Mutating a nanobody against ferrous iron transport protein A

The target is bacterial ferrous iron transport protein A.

Target sequence: MPPLRLRATPGATMDTQPDSMGAEQARSEGRAIPLTQLPSGAQARVVRVVHDADGHWRKLSALGIVPGTMLQLVQRFPTYALRTGLAMVAIDKQLAALIEVEPL

Starting nanobody, numbered sequentially along the chain: QVQLQESGGGLVQPGGSLRLSCIASGRTISTYDMGWFRQVPGKERTFVSGINGNGGSPYYVNSVKGRFTISRDRAKNTVYLQMNSLKPEDTAVYYCAADDARLGKEYWGQGTQVTVSS

All structures and mutational effects described here come from computational prediction, and none is an experimental measurement.

There is reason to expect that Asn54Ser, in the nanobody's CDR2, makes binding neither stronger nor weaker. Asn54 forms a hydrogen bond to the backbone of target Ser40, and the shorter serine does the same. Either small polar side chain appears to serve. The starting design remains the template, the best design so far, on which each new mutant is built.

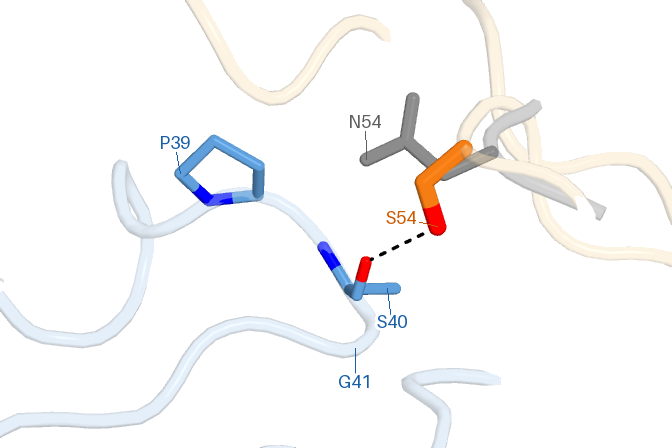
Asn54Ser beside target Pro39, Ser40 and Gly41, with the old side chain in gray, the new one in orange and target residues in blue. Dashes in these pictures mark polar contacts in a single prediction; the discussion ignores those that don't recur across predictions.

With Asp33Ala in place, predicted binding is far weaker than for the template. Asp33, in CDR1, hydrogen-bonds to target Ser40, lies against Arg76 and Phe77, and forms a salt bridge with Arg76. Alanine has no carboxylate to make these polar interactions, and the mutant cannot be placed reliably on the target. Asp33 is kept.

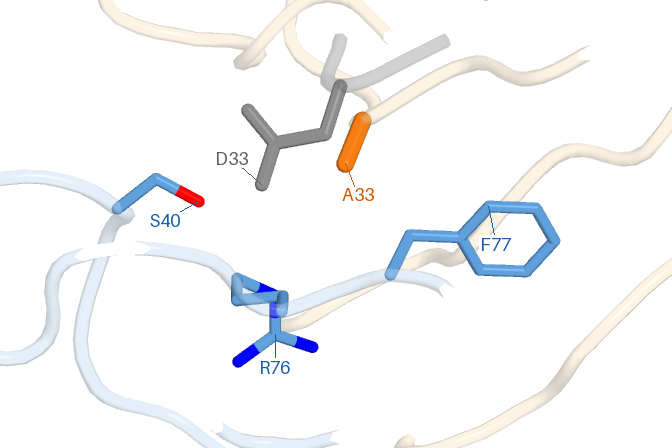
Asp33Ala with target Ser40, Arg76 and Phe77.

Judged against the template, the Asn54Leu mutant's predicted hold on the target is neither firmer nor looser. Leucine gives up the hydrogen bond to the backbone of target Ser40 and only grazes Pro39. Since this costs nothing apparent, the bond probably contributes little. The template keeps Asn54.

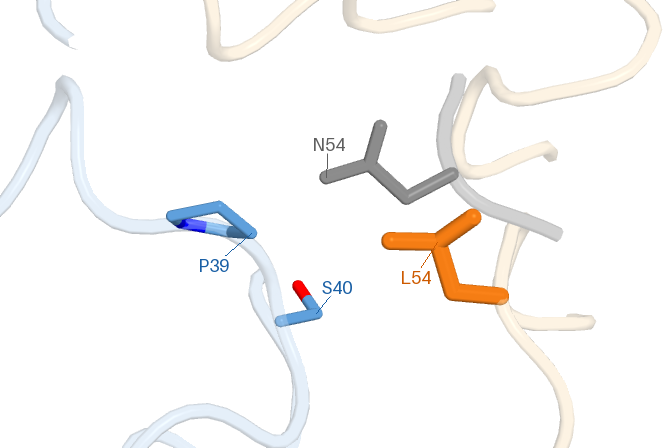
Asn54Leu with target Pro39 and Ser40.

Compared with the template, the Asp33Ser mutant ranks far lower for predicted binding and is set aside. Serine can form hydrogen bonds, but it is shorter than aspartate and has no charge to pair with target Arg76. Again no dependable binding arrangement emerges, which suggests that polarity alone is insufficient here.

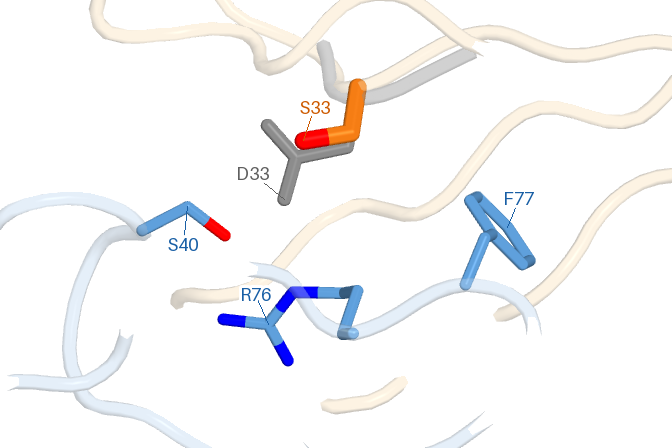
Asp33Ser with target Ser40, Arg76 and Phe77.

Asn52Trp, in CDR2, is expected to make binding much weaker. Asn52 rests against target Ser40 and hydrogen-bonds to the backbone of Val74, which lies in a strand. The large indole ring probably cannot fit the same space or reproduce the geometry of that bond, although the modelled complex is too uncertain to show this directly. Asn52 stays.

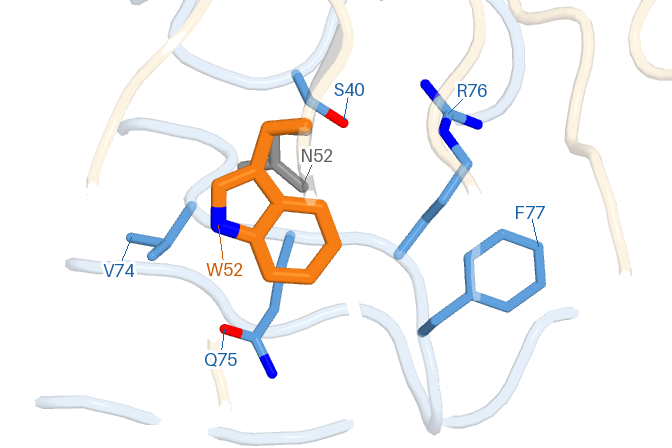
Asn52Trp with target Ser40 and Val74 through Phe77.

With Asp33Lys in place, predicted binding falls far below that of the template. The mutation puts a long, positively charged side chain where aspartate paired with the positive Arg76 of the target, and the mutant finds no convincing fit. Alanine, serine and lysine all lack the negative charge, so its loss is a plausible common cause. Asp33 is retained.

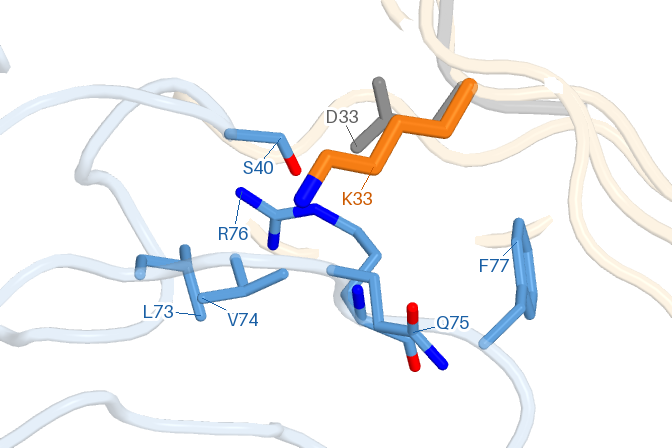
Asp33Lys with target Ser40 and Leu73 through Phe77.

The Ala101Tyr mutant, altered in CDR3, has a firmer predicted hold on the target than the template does. Ala101 only brushes target Thr36 through Pro39 and Arg76, whereas tyrosine packs against Gln37, Pro39 and Arg76. A broad aromatic ring suits both the flat face of a proline and the side chain of an arginine, and it probably fills space that alanine leaves empty. Nanobody Asp99 also gains a salt bridge to target Lys93. This mutant becomes the template.

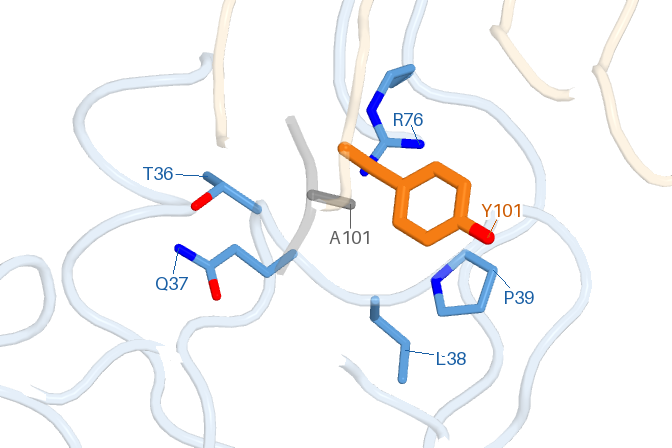
Ala101Tyr with target Thr36 through Pro39 and Arg76.

Set against this new template, the Tyr101Ile mutant ranks far lower for predicted binding. Isoleucine still meets target Pro39 and Arg76, but it loses Gln37, and the nanobody settles in a different position. A branched aliphatic side chain seems a poor substitute for the long, flat ring, so hydrophobicity alone is unlikely to explain the benefit of tyrosine. Tyr101 stays.

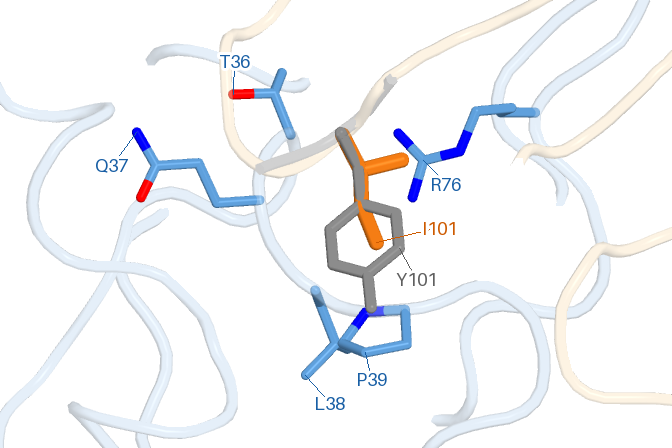
Tyr101Ile with target Thr36 through Pro39 and Arg76.

There is reason to expect that Tyr59Phe, in CDR2, makes binding much weaker. Tyr59 lies against target Gln75, and its hydroxyl forms a hydrogen bond to the backbone of Phe77. Phenylalanine preserves the contact with Gln75 but cannot make the bond, and the nanobody shifts. Because the two residues differ only by the hydroxyl, that group probably helps hold the nanobody in register on this target loop. Tyr59 is kept.

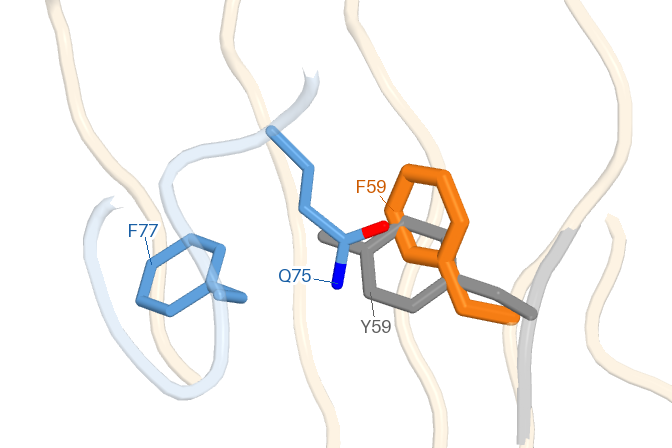
Tyr59Phe with target Gln75 and Phe77.

With Ala97Met in CDR3, predicted binding is about the same as for the template. Methionine, like alanine, contacts target Phe77, but the nanobody moves. Its framework residue Phe37 leaves target Pro78, Tyr59 loses its hydrogen bond to the Phe77 backbone, and Asp99 loses its salt bridge to Lys93. The larger hydrophobic side chain may offset these losses, which would mean that the Tyr59 bond matters less in some arrangements than in others. The template is unchanged.

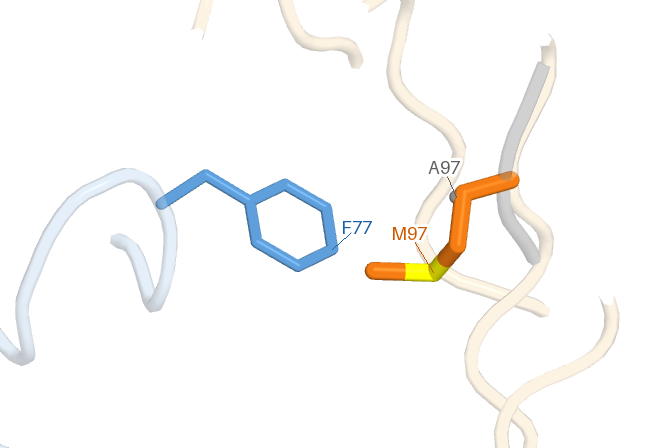
Ala97Met with target Phe77.

Judged against the template, which now carries Tyr101, the Asn52Trp mutant's predicted hold is far looser. Tryptophan again replaces the small amide that meets target Ser40 and the Val74 backbone, and again no reliable complex results. The gain in CDR3 does not rescue this mutation, and Asn52 remains.

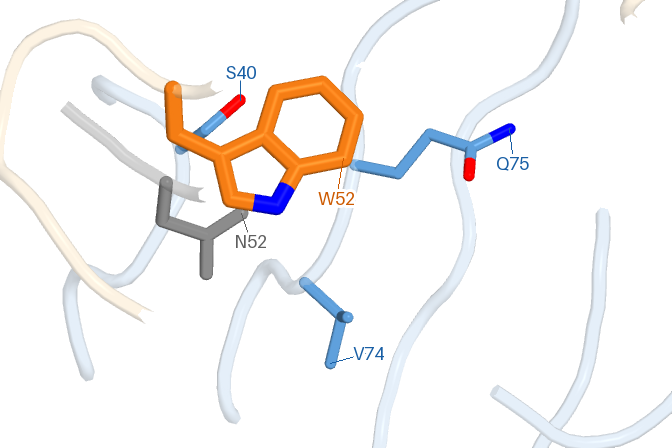
Asn52Trp with target Ser40, Val74 and Gln75.

The Tyr59Gly mutant ranks far below the template for predicted binding. Glycine removes both the ring that lies against target Gln75 and the hydroxyl that reaches the Phe77 backbone, leaving the nanobody's placement uncertain. Phenylalanine at least allowed a defined complex, so the ring may help with positioning, although it is not sufficient by itself. Tyr59 is retained.

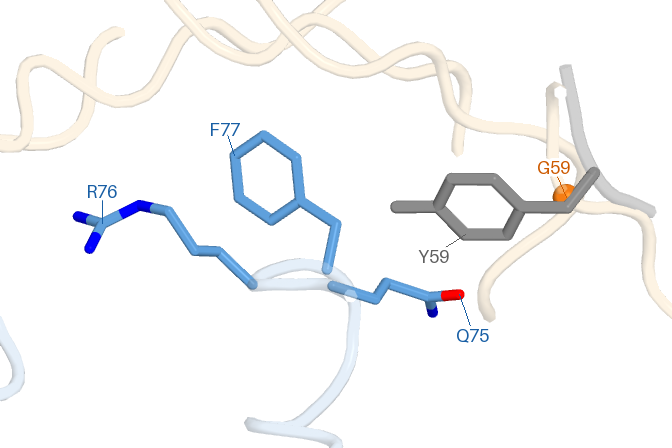
Tyr59Gly with target Gln75, Arg76 and Phe77.

Ala97Tyr is expected to make binding stronger. The partner is still target Phe77, which now meets an aromatic ring in place of a methyl group. The nanobody shifts, giving up the contact of Phe37 with target Pro78 and the salt bridge from Asp99 to Lys93, as it does with methionine. This time, however, the Tyr59 hydrogen bond survives. Aromatic packing that leaves this bond intact may explain why tyrosine helps where methionine does not. The template now carries Ala97Tyr + Ala101Tyr.

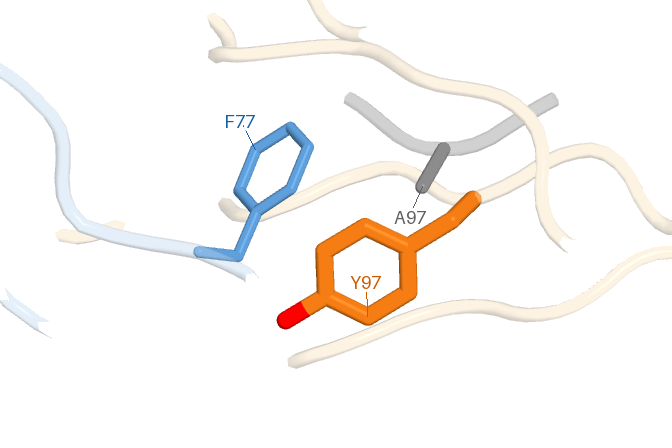
Ala97Tyr with target Phe77.

With Met34Val in CDR1, predicted binding is stronger than for the template. Both methionine and valine make only glancing contact with target Phe77, so the contacts do not explain the gain. Position 34 usually points into a nanobody's core, and valine might act indirectly by adjusting the loop that carries Asp33. The mutation is carried forward, giving the template Met34Val + Ala97Tyr + Ala101Tyr.

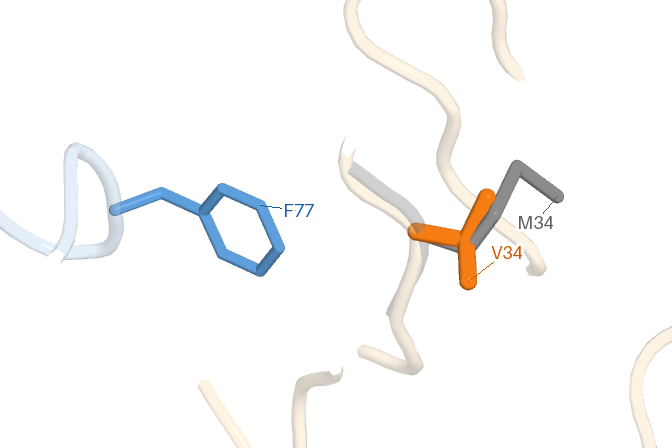
Met34Val with target Phe77.

Relative to this template, the Gly50Ala mutant has a far looser predicted hold on the target. Position 50, in CDR2, makes only marginal contact with target Phe77 in either form. Yet the added methyl group is accompanied by a displacement of the nanobody, in which Asn52 loses its hydrogen bond to the target Val74 backbone and Asp99 no longer rests against Arg76. Glycine probably provides clearance or a backbone shape that lets these other residues seat themselves, and it is kept.

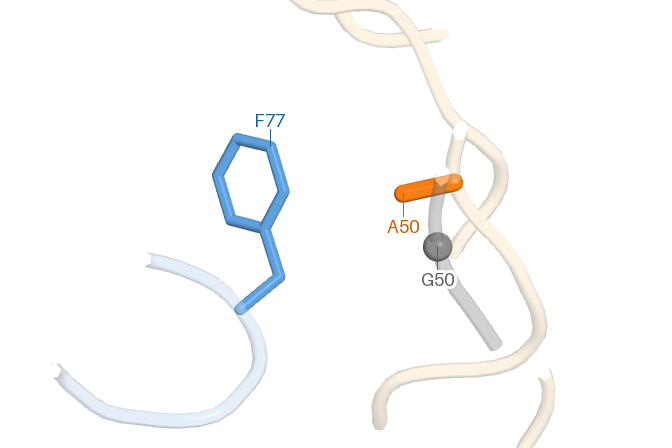
Gly50Ala with target Phe77.

The Tyr101His mutant ranks lower than the template for predicted binding. By this stage Tyr101 covers target Gln37, Leu38, Pro39 and Arg76, and histidine reaches the same residues. The nanobody nevertheless shifts, and Asp33 and Asp99 both lose their close packing against Arg76, although Asp99 gains a salt bridge to it. The smaller, more polar ring may support the fit around this arginine less well. Tyr101 remains.

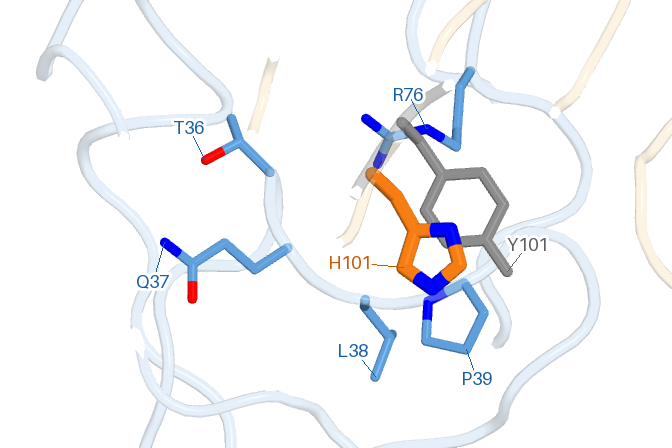
Tyr101His with target Thr36 through Pro39 and Arg76.

There is reason to expect that Tyr101Ser makes binding weaker. Serine keeps the contact with target Arg76 but is too short to cover Gln37, Leu38 and Pro39. The nanobody moves, with the same changes at Asp33 and Asp99 as in the histidine mutant. Of the residues tried here, tyrosine seems best shaped to span the site, and it stays. Contact coverage alone does not explain why serine costs less than isoleucine did on the earlier template.

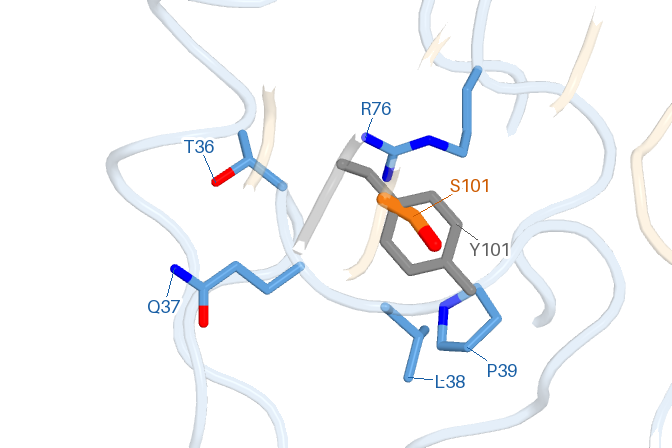
Tyr101Ser with target Thr36 through Pro39 and Arg76.

With Gly104Asn in CDR3, predicted binding is about the same as for the template. Gly104 has no persistent target contact in this template, whereas asparagine lies against Thr36 and hydrogen-bonds to both Thr36 and Lys93. As the nanobody shifts, its Asp99 gains a salt bridge to target Arg76, and the backbone of its Arg102 bonds to Gln37. In exchange, Asp33 and Asp99 lose their packing against Arg76, and Tyr101 loses Gln37. The new polar bonds appear only to balance the lost packing, and the mutation is not adopted.

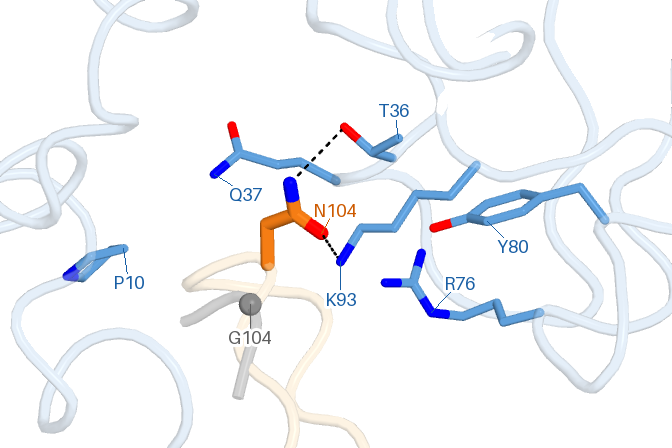
Gly104Asn with nearby target residues, including Thr36, Gln37, Arg76 and Lys93.

The best design overall is Met34Val + Ala97Tyr + Ala101Tyr. It ranks far above the starting nanobody for predicted binding, and its interface is modelled with confidence.

Final sequence: QVQLQESGGGLVQPGGSLRLSCIASGRTISTYDVGWFRQVPGKERTFVSGINGNGGSPYYVNSVKGRFTISRDRAKNTVYLQMNSLKPEDTAVYYCYADDYRLGKEYWGQGTQVTVSS

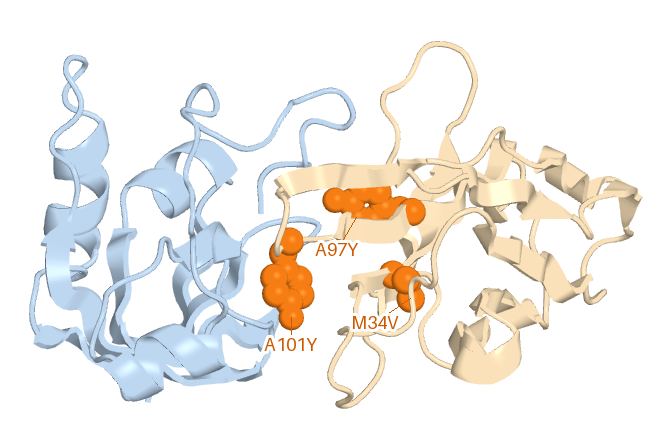
The final complex, with the target in pale blue, the nanobody in pale orange and the side chains that differ from the start as orange spheres.

The predictions favor a binder that grips two neighboring patches of this target, Gln37 through Ser40 and Val74 through Pro78. Target Arg76 calls for a short acidic partner, supplied by nanobody Asp33, which also bonds to Ser40. Target Phe77 favors aromatic company, provided by Tyr97, Tyr59 and the framework residues Phe37 and Phe47, although the last two were not varied. Tyrosine is the preferred residue at position 101, where its ring spans target Gln37, Leu38, Pro39 and Arg76. The target backbone offers further anchors, at Val74 for the small amide of Asn52 and at Phe77 for the hydroxyl of Tyr59. Valine is favored over methionine at nanobody position 34, for reasons that remain unclear.

The same predictions argue against removing or reversing the charge at nanobody position 33, adding even a methyl group at 50, placing a bulky ring at 52, removing the hydroxyl at 59, or substituting a smaller or aliphatic residue at 101. Positions 54 and 104 tolerate the mutations tried but gain nothing from them, and the best design has no steady contact with target Lys93. Additional hydrogen bonds and salt bridges bring no predicted advantage in the mutants that gain them at the expense of close packing around target Arg76.